# Mutating a nanobody against a helix-turn-helix protein

The target is a helix-turn-helix protein from Williamwhitmania taraxaci, possibly a single domain of it. The site spans helices and adjoining loops, mixing charged side chains, hydrophobic patches and exposed backbone.

Target sequence: MLNKVNYSFLLTENMNIGSKITELRKTQSWSQADLAEKIQASRVIVGKYERNEAAPSIDIAKKIADAFGISLDYLDISVILCHLFR

Starting nanobody: QVQLQESGGGLVQAGGSLRLSCAASGSVPSYYSLTWYRQAPGKQREWVATMLGSGSTTYASSVEGRFTLSRDNAKNTVYLQMNSLKPEDTAVYYCNLVSGISSYWGQGTQVTVSS

Numbering runs sequentially along each chain, without an antibody scheme. All structures and outcomes here are computed, not measured.

Initially, the binder's CDR1 and CDR2 loops meet the target around Asp66 and Ala67, its framework and CDR2 surround target Lys38, and CDR3 reaches target Gln28 and Phe68. Each mutant is made from, and compared with, the best design so far, called the parent sequence.

## Thr58Asn

What does Thr58Asn do in the binder's CDR2?

Predicted affinity falls sharply. Threonine hydrogen-bonds to the backbone of target Lys38 and rests against Lys38 and Gln40. The mutant cannot be placed reliably, but asparagine's longer, flat amide may fit this spot poorly.

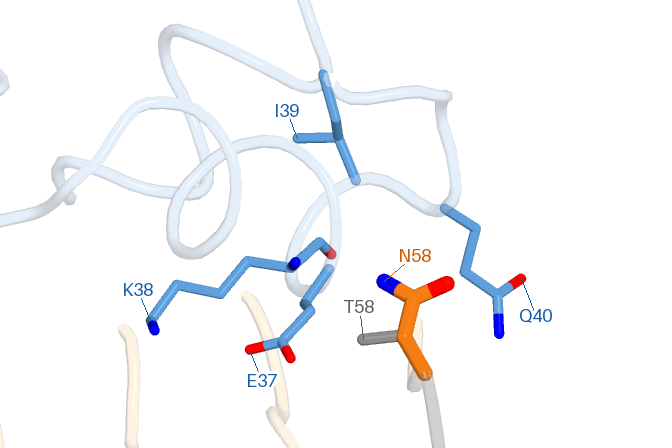
Thr58Asn overlaid on the parent's pose, with the old side chain gray, the new one orange and target Lys38 and Gln40 blue. Dashes in these pictures mark polar contacts in a single prediction; the text goes by what most predictions agree on, which may be fewer bonds.

## Ile101His

How does Ile101His fare in CDR3?

It is far inferior by the score. Isoleucine lies against target Asn6, Tyr7, Leu10 and Thr27, while its backbone hydrogen-bonds to Gln28. Histidine's position is uncertain; its polar ring plausibly suits this partly hydrophobic surface less well.

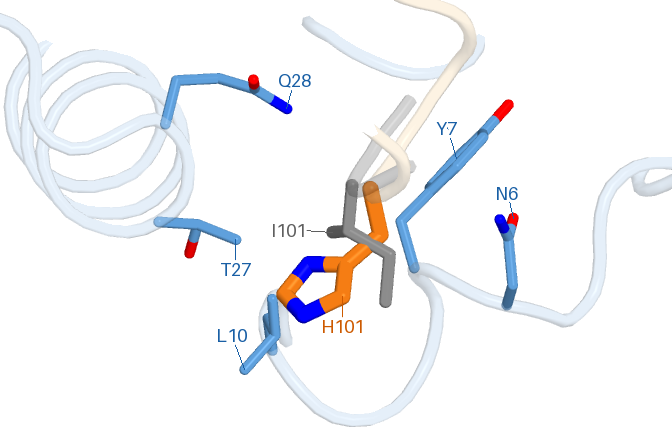
Ile101His on the parent's pose, near target Tyr7, Leu10, Thr27 and Gln28.

## Tyr31Asn

What follows from Tyr31Asn in CDR1?

The modelled interface deteriorates badly. Tyrosine hydrogen-bonds to target Asp66 and covers Asp66, Gly69 and Ile70. No dependable structure emerges with asparagine, which probably offers too little nonpolar surface to replace the ring.

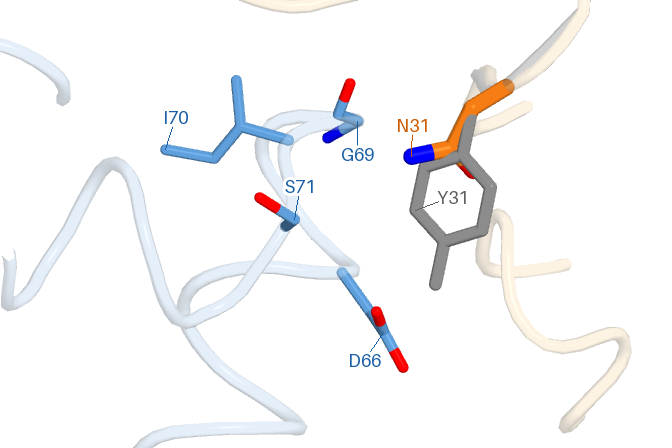
Tyr31Asn on the parent's pose, beside target Asp66, Gly69 and Ile70.

## Ser54Arg

What is the effect of Ser54Arg in CDR2?

Predicted affinity falls. Serine hydrogen-bonds to target Asp66. Arginine might seem a natural partner for that acid, yet it gives no trustworthy placement. Its length, or repulsion from target lysines on the same helix, could be responsible.

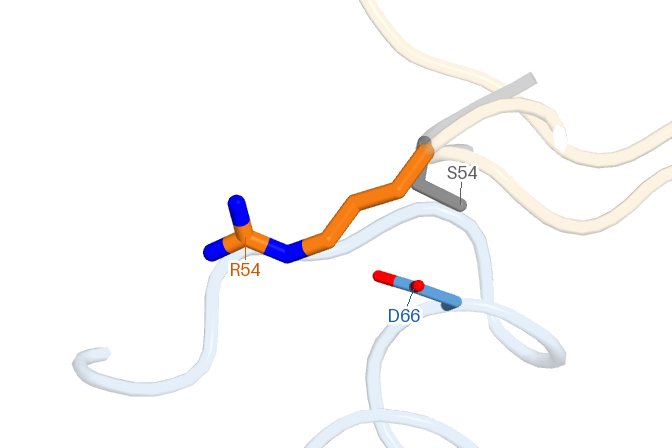
Ser54Arg beside target Asp66.

## Gly53Pro

How does CDR2 respond to Gly53Pro?

The mutant is much inferior by the score. Glycine forms a backbone-to-backbone hydrogen bond with target Asp66. Proline lacks an amide hydrogen and restricts the loop, so it may break that bond, though its contacts remain unresolved.

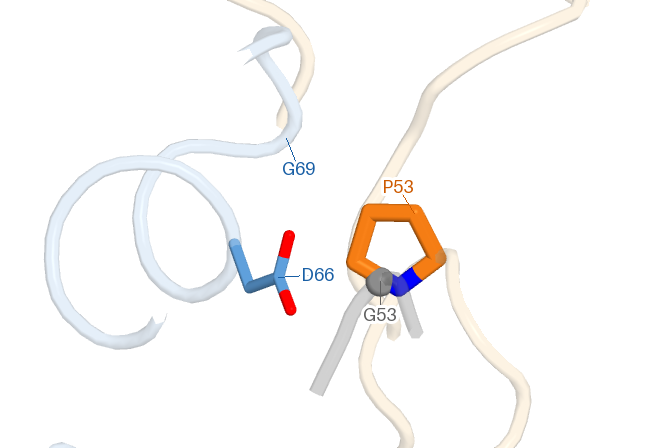
Gly53Pro near target Asp66 and Gly69.

## Ser33Phe, Leu52Gln, Gly53Asp and Ser102Asn

What happens when Ser33Phe, Leu52Gln, Gly53Asp and Ser102Asn come together?

Predicted affinity falls steeply, leaving no reliable complex. Binder Ser33, Leu52 and Gly53 normally fit around target Asp66 and Ala67, while binder Ser102 only grazes Gln28. Crowding, lost hydrophobic contact or charge repulsion could each contribute.

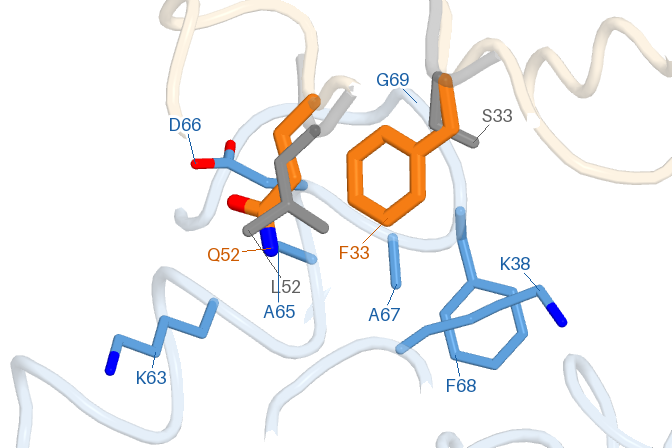
Ser33Phe and Leu52Gln on the parent's pose, around target Asp66 and Ala67.

## Tyr31Arg

Does Tyr31Arg in CDR1 change the prediction?

Yes, the modelled interface deteriorates greatly. Arginine could in principle pair with target Asp66, but no convincing arrangement appears. A flexible, charged side chain may be a poor substitute for tyrosine against target Gly69 and Ile70.

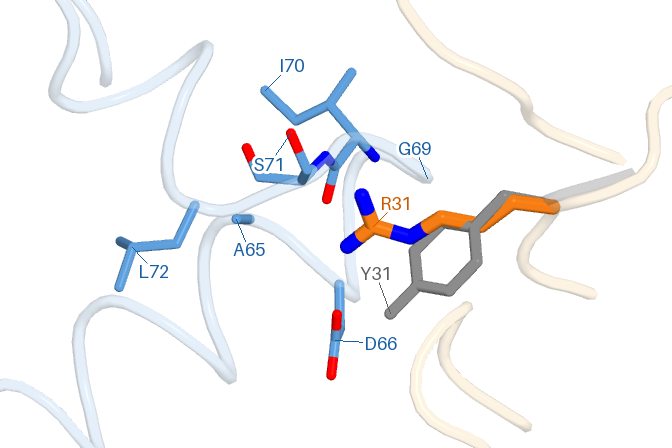
Tyr31Arg on the parent's pose, near target Asp66, Gly69 and Ile70.

## Ser33Leu, Leu52Ile, Val98Pro and Ser102Ala

How do Ser33Leu, Leu52Ile, Val98Pro and Ser102Ala perform jointly?

They are far inferior by the score, and the binding geometry is unclear. Ser33Leu removes a hydroxyl where the binder hydrogen-bonds to the backbone of target Ala67. Val98Pro may distort CDR3 where it meets target Gln28 and Phe68. No mutation can be blamed individually.

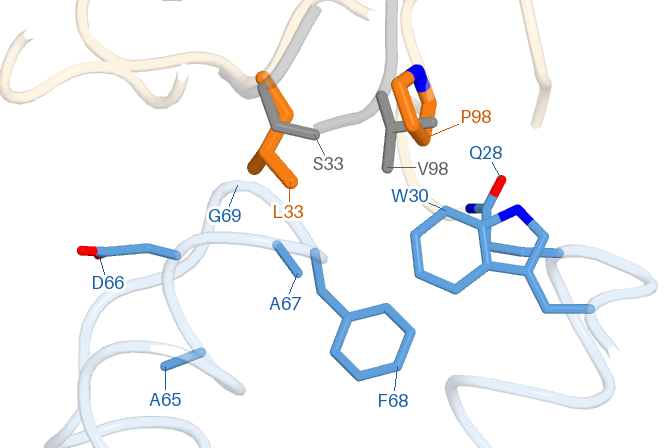
Val98Pro and Ser33Leu on the parent's pose, with target Gln28, Ala67 and Phe68.

## Thr58Ser

What comes of Thr58Ser in CDR2?

Predicted affinity falls a long way. Serine keeps threonine's hydroxyl but lacks its methyl group, and its contacts cannot be established. Since asparagine also does poorly, threonine's branched shape probably matters against target Lys38 and Gln40.

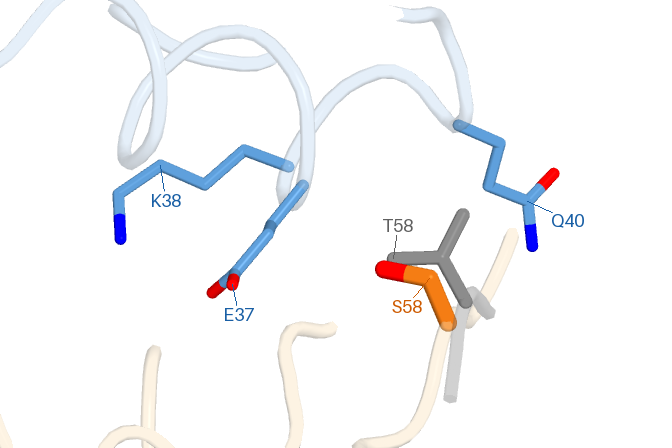
Thr58Ser beside target Glu37, Lys38 and Gln40.

## Gly53Asn, Ser54Phe, Ser99Gln and Ser103Thr

Where do Gly53Asn, Ser54Phe, Ser99Gln and Ser103Thr take the design?

The modelled interface deteriorates severely, with no settled arrangement. Binder Gly53 and Ser54 hydrogen-bond to target Asp66, whereas the CDR3 serines hardly reach the target. Extra bulk beside Asp66 is one possible cause.

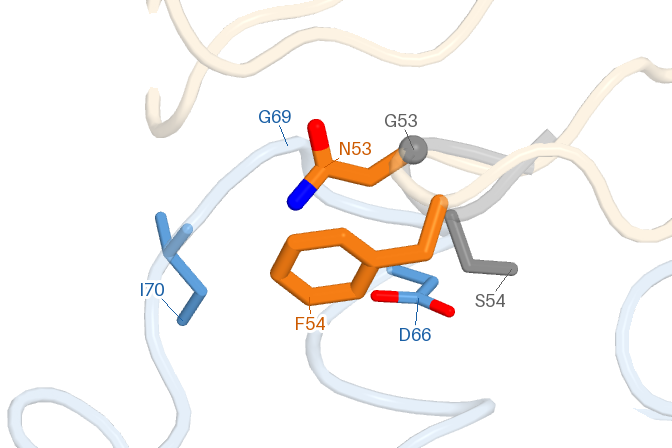
Ser54Phe and Gly53Asn near target Asp66, Gly69 and Ile70.

## Tyr32Arg, Thr50Phe, Gly100Ile and Ser102Gly

What results from Tyr32Arg, Thr50Phe, Gly100Ile and Ser102Gly?

Predicted affinity falls heavily. Binder Thr50 lies against target Lys38, and binder Gly100 hydrogen-bonds through its backbone to target Gln28 and Phe68; the other positions are peripheral. Large side chains might obstruct these close approaches, but the mutant's structure is too uncertain to tell.

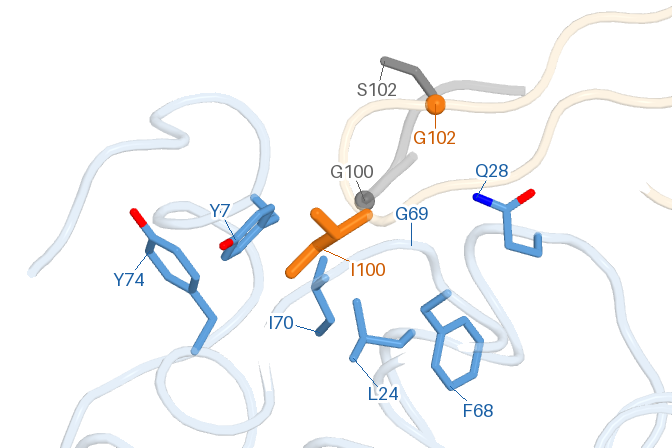
Gly100Ile and Ser102Gly on the parent's pose, near target Gln28 and Phe68.

## Leu52Ile, Tyr59Asp, Ser99Asn and Gly100Lys

How does a mutant carrying Leu52Ile, Tyr59Asp, Ser99Asn and Gly100Lys compare?

By the score it is greatly inferior, and it lacks a credible placement. Binder Tyr59 and Ser99 merely brush the target. Suspicion therefore falls on reshaping binder Leu52 against target Asp66 and Ala67, or replacing the glycine beside target Phe68.

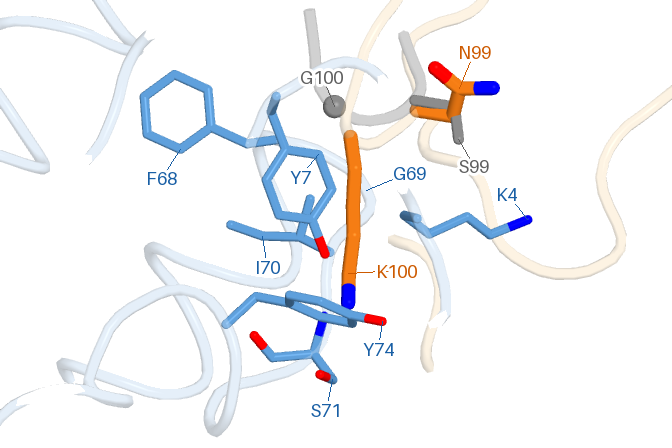
Gly100Lys and Ser99Asn on the parent's pose, near target Phe68, Gly69 and Ile70.

## Tyr31Leu

What does Tyr31Leu do in CDR1?

Predicted affinity rises, and this mutant becomes the parent sequence. Leucine gives up tyrosine's hydrogen bond and packing with target Asp66, keeps Gly69 and Ile70, and adds Ser71. Alongside the asparagine and arginine results, this suggests that hydrophobic fit against the target loop matters more than a polar link.

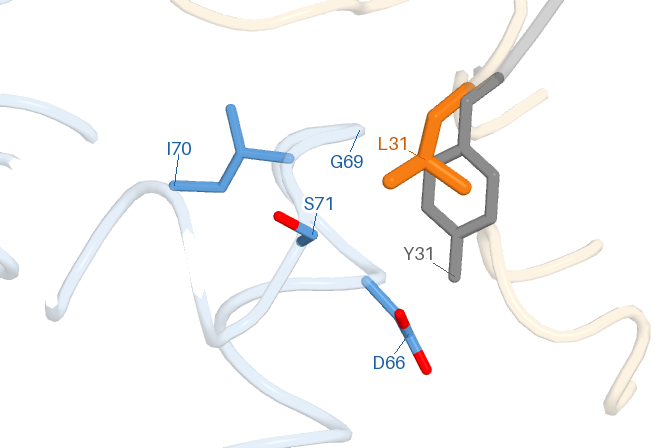
Tyr31Leu beside target Asp66, Gly69, Ile70 and Ser71.

## Thr35Glu, Gly53Tyr, Tyr59His and Ser102Asn

What happens on adding Thr35Glu, Gly53Tyr, Tyr59His and Ser102Asn?

The modelled interface deteriorates sharply. Binder Thr35 touches target Lys38, so glutamate could offer a salt bridge, but no reliable structure supports one. Tyrosine may meanwhile crowd target Asp66 where glycine makes its backbone bond. These effects cannot be separated.

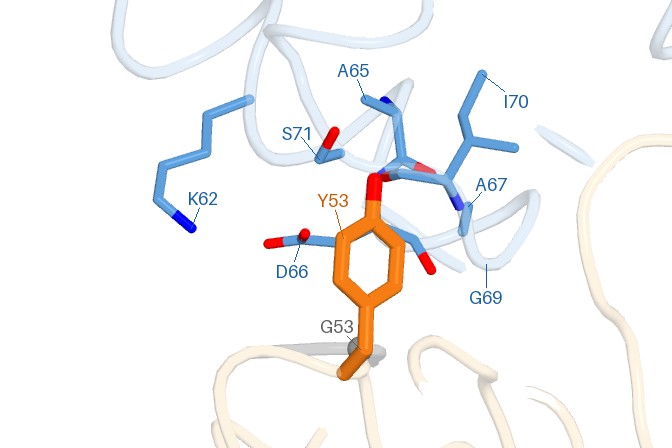
Gly53Tyr on the parent's pose, near target Lys62, Ala65 and Asp66.

## Ser33Arg

How does Ser33Arg fare in CDR1?

It proves far inferior by the score. Serine sits against target Ala67 and hydrogen-bonds to its backbone. Arginine's contacts are undetermined, but so close an approach probably leaves little room, consistent with the earlier mutants carrying phenylalanine or leucine here.

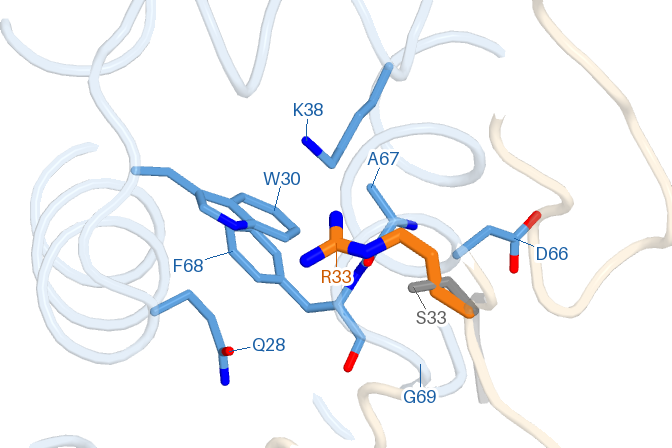
Ser33Arg on the parent's pose, among target Asp66, Ala67 and Phe68.

## Ser99His

What follows from Ser99His in CDR3?

The modelled interface improves, and the mutation joins Tyr31Leu in the parent sequence. Serine only skims target Phe68 and Gly69, whereas histidine hydrogen-bonds to the Gly69 backbone. Its longer reach apparently brings a polar group within range of the loop.

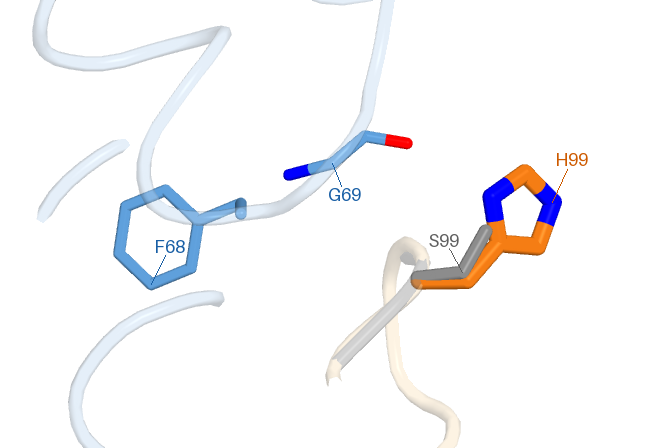
Ser99His beside target Phe68 and Gly69.

## Ser30Lys, Gly53Ala, Ser54Asp and Ile101Pro

How do Ser30Lys, Gly53Ala, Ser54Asp and Ile101Pro perform together?

Predicted affinity rises, and all four enter the parent sequence. Binder Ala53 keeps the backbone bond to target Asp66 and adds packing there. Binder Asp54 trades serine's hydrogen bond for a salt bridge with target Lys62, although it lies against the like-charged Asp66.

Binder Pro101 retains the backbone bond to target Gln28 but loses isoleucine's contact with Thr27. Binder Leu31 loses target Gly69, and binder position 30 has no steady contact before or after. The CDR2 gains may outweigh these costs, but no mutation is tested alone.

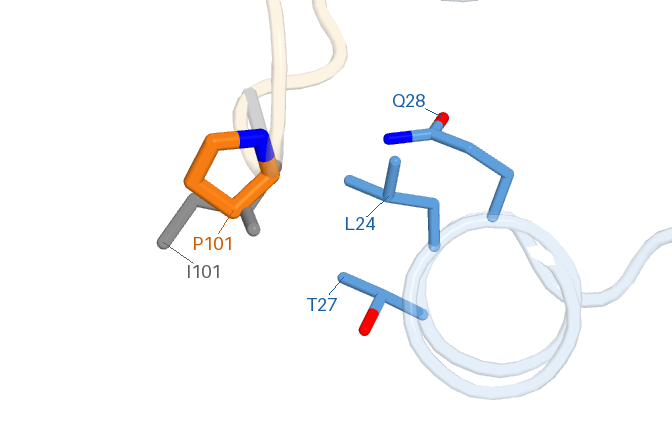
Ile101Pro near target Leu24, Thr27 and Gln28.

## Thr50Tyr, Thr58Gln, Ser102Tyr and Ser103His

What is the effect of Thr50Tyr, Thr58Gln, Ser102Tyr and Ser103His?

Predicted affinity falls drastically, and the complex becomes uncertain. Both binder threonines contact target Lys38, which larger residues may crowd. Binder Ser102 is marginal, but Ser103 now hydrogen-bonds to target Gln28, so replacing it could also cost something.

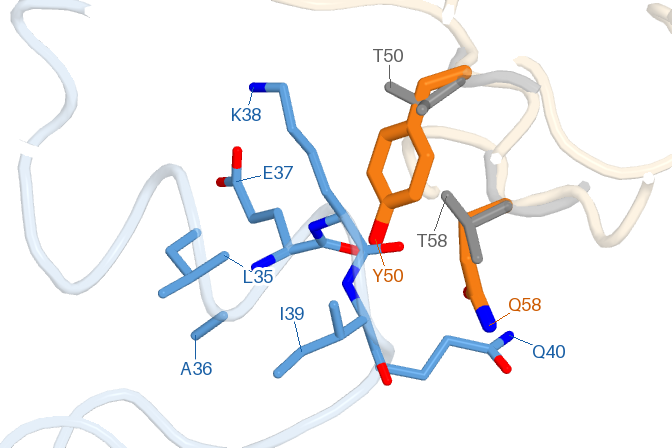
Thr58Gln and Thr50Tyr on the parent's pose, around target Glu37, Lys38 and Gln40.

## His99Leu

How does CDR3 respond to His99Leu?

The modelled interface deteriorates greatly, so histidine stays. Leucine cannot be positioned with confidence, but its side chain has no way to hydrogen-bond to the backbone of target Gly69. Size alone seems insufficient here.

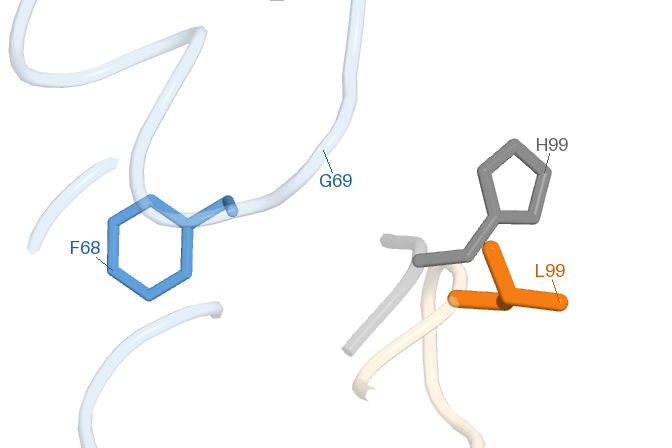
His99Leu on the parent's pose, beside target Phe68 and Gly69.

## What does this target want from a binder?

The best design carries Ser30Lys, Tyr31Leu, Gly53Ala, Ser54Asp, Ser99His and Ile101Pro. It is far superior to the start by the score, with a confidently predicted interface.

Final sequence: QVQLQESGGGLVQAGGSLRLSCAASGSVPKLYSLTWYRQAPGKQREWVATMLADGSTTYASSVEGRFTLSRDNAKNTVYLQMNSLKPEDTAVYYCNLVHGPSSYWGQGTQVTVSS

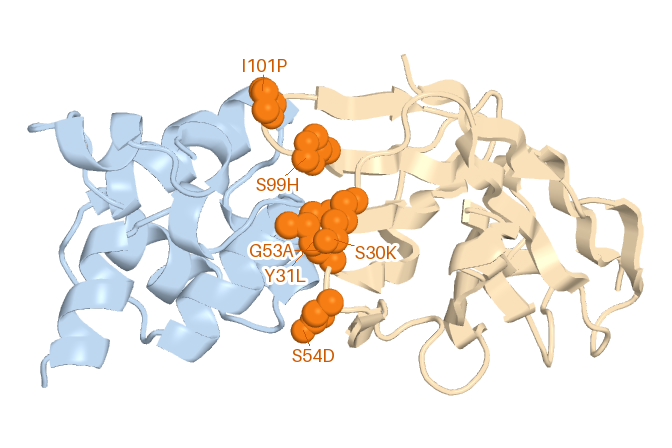
The final complex, with the target pale blue, the binder pale orange and the mutated side chains as orange spheres.

The predictions favor a close fit along the target backbone from Asp66 to Gly69, held by hydrogen bonds from binder Ala53, Ser33, Gly100 and His99. That points to small residues at binder positions 33, 53 and 100, and histidine at 99. Beside them, hydrophobic binder Leu31 covers target Ile70 and Ser71, while binder Leu52 and Val98 lie against target Ala67 and Phe68 respectively.

Around target Lys38, the favored design keeps binder Thr35, Tyr37, Trp47, Thr50 and Thr58. Target Gln28 takes hydrogen bonds from the CDR3 backbone and binder Ser103. An acid at binder position 54 appears to suit target Lys62, though that evidence, like that for binder Ala53 and Pro101, comes from a combined mutant.

In the binder, the predictions argue against asparagine or arginine at 31, arginine at 33 or 54, proline at 53, leucine at 99, histidine at 101, and asparagine or even serine at 58. Less directly, they favor keeping bulky side chains away from positions 50, 53 and 100.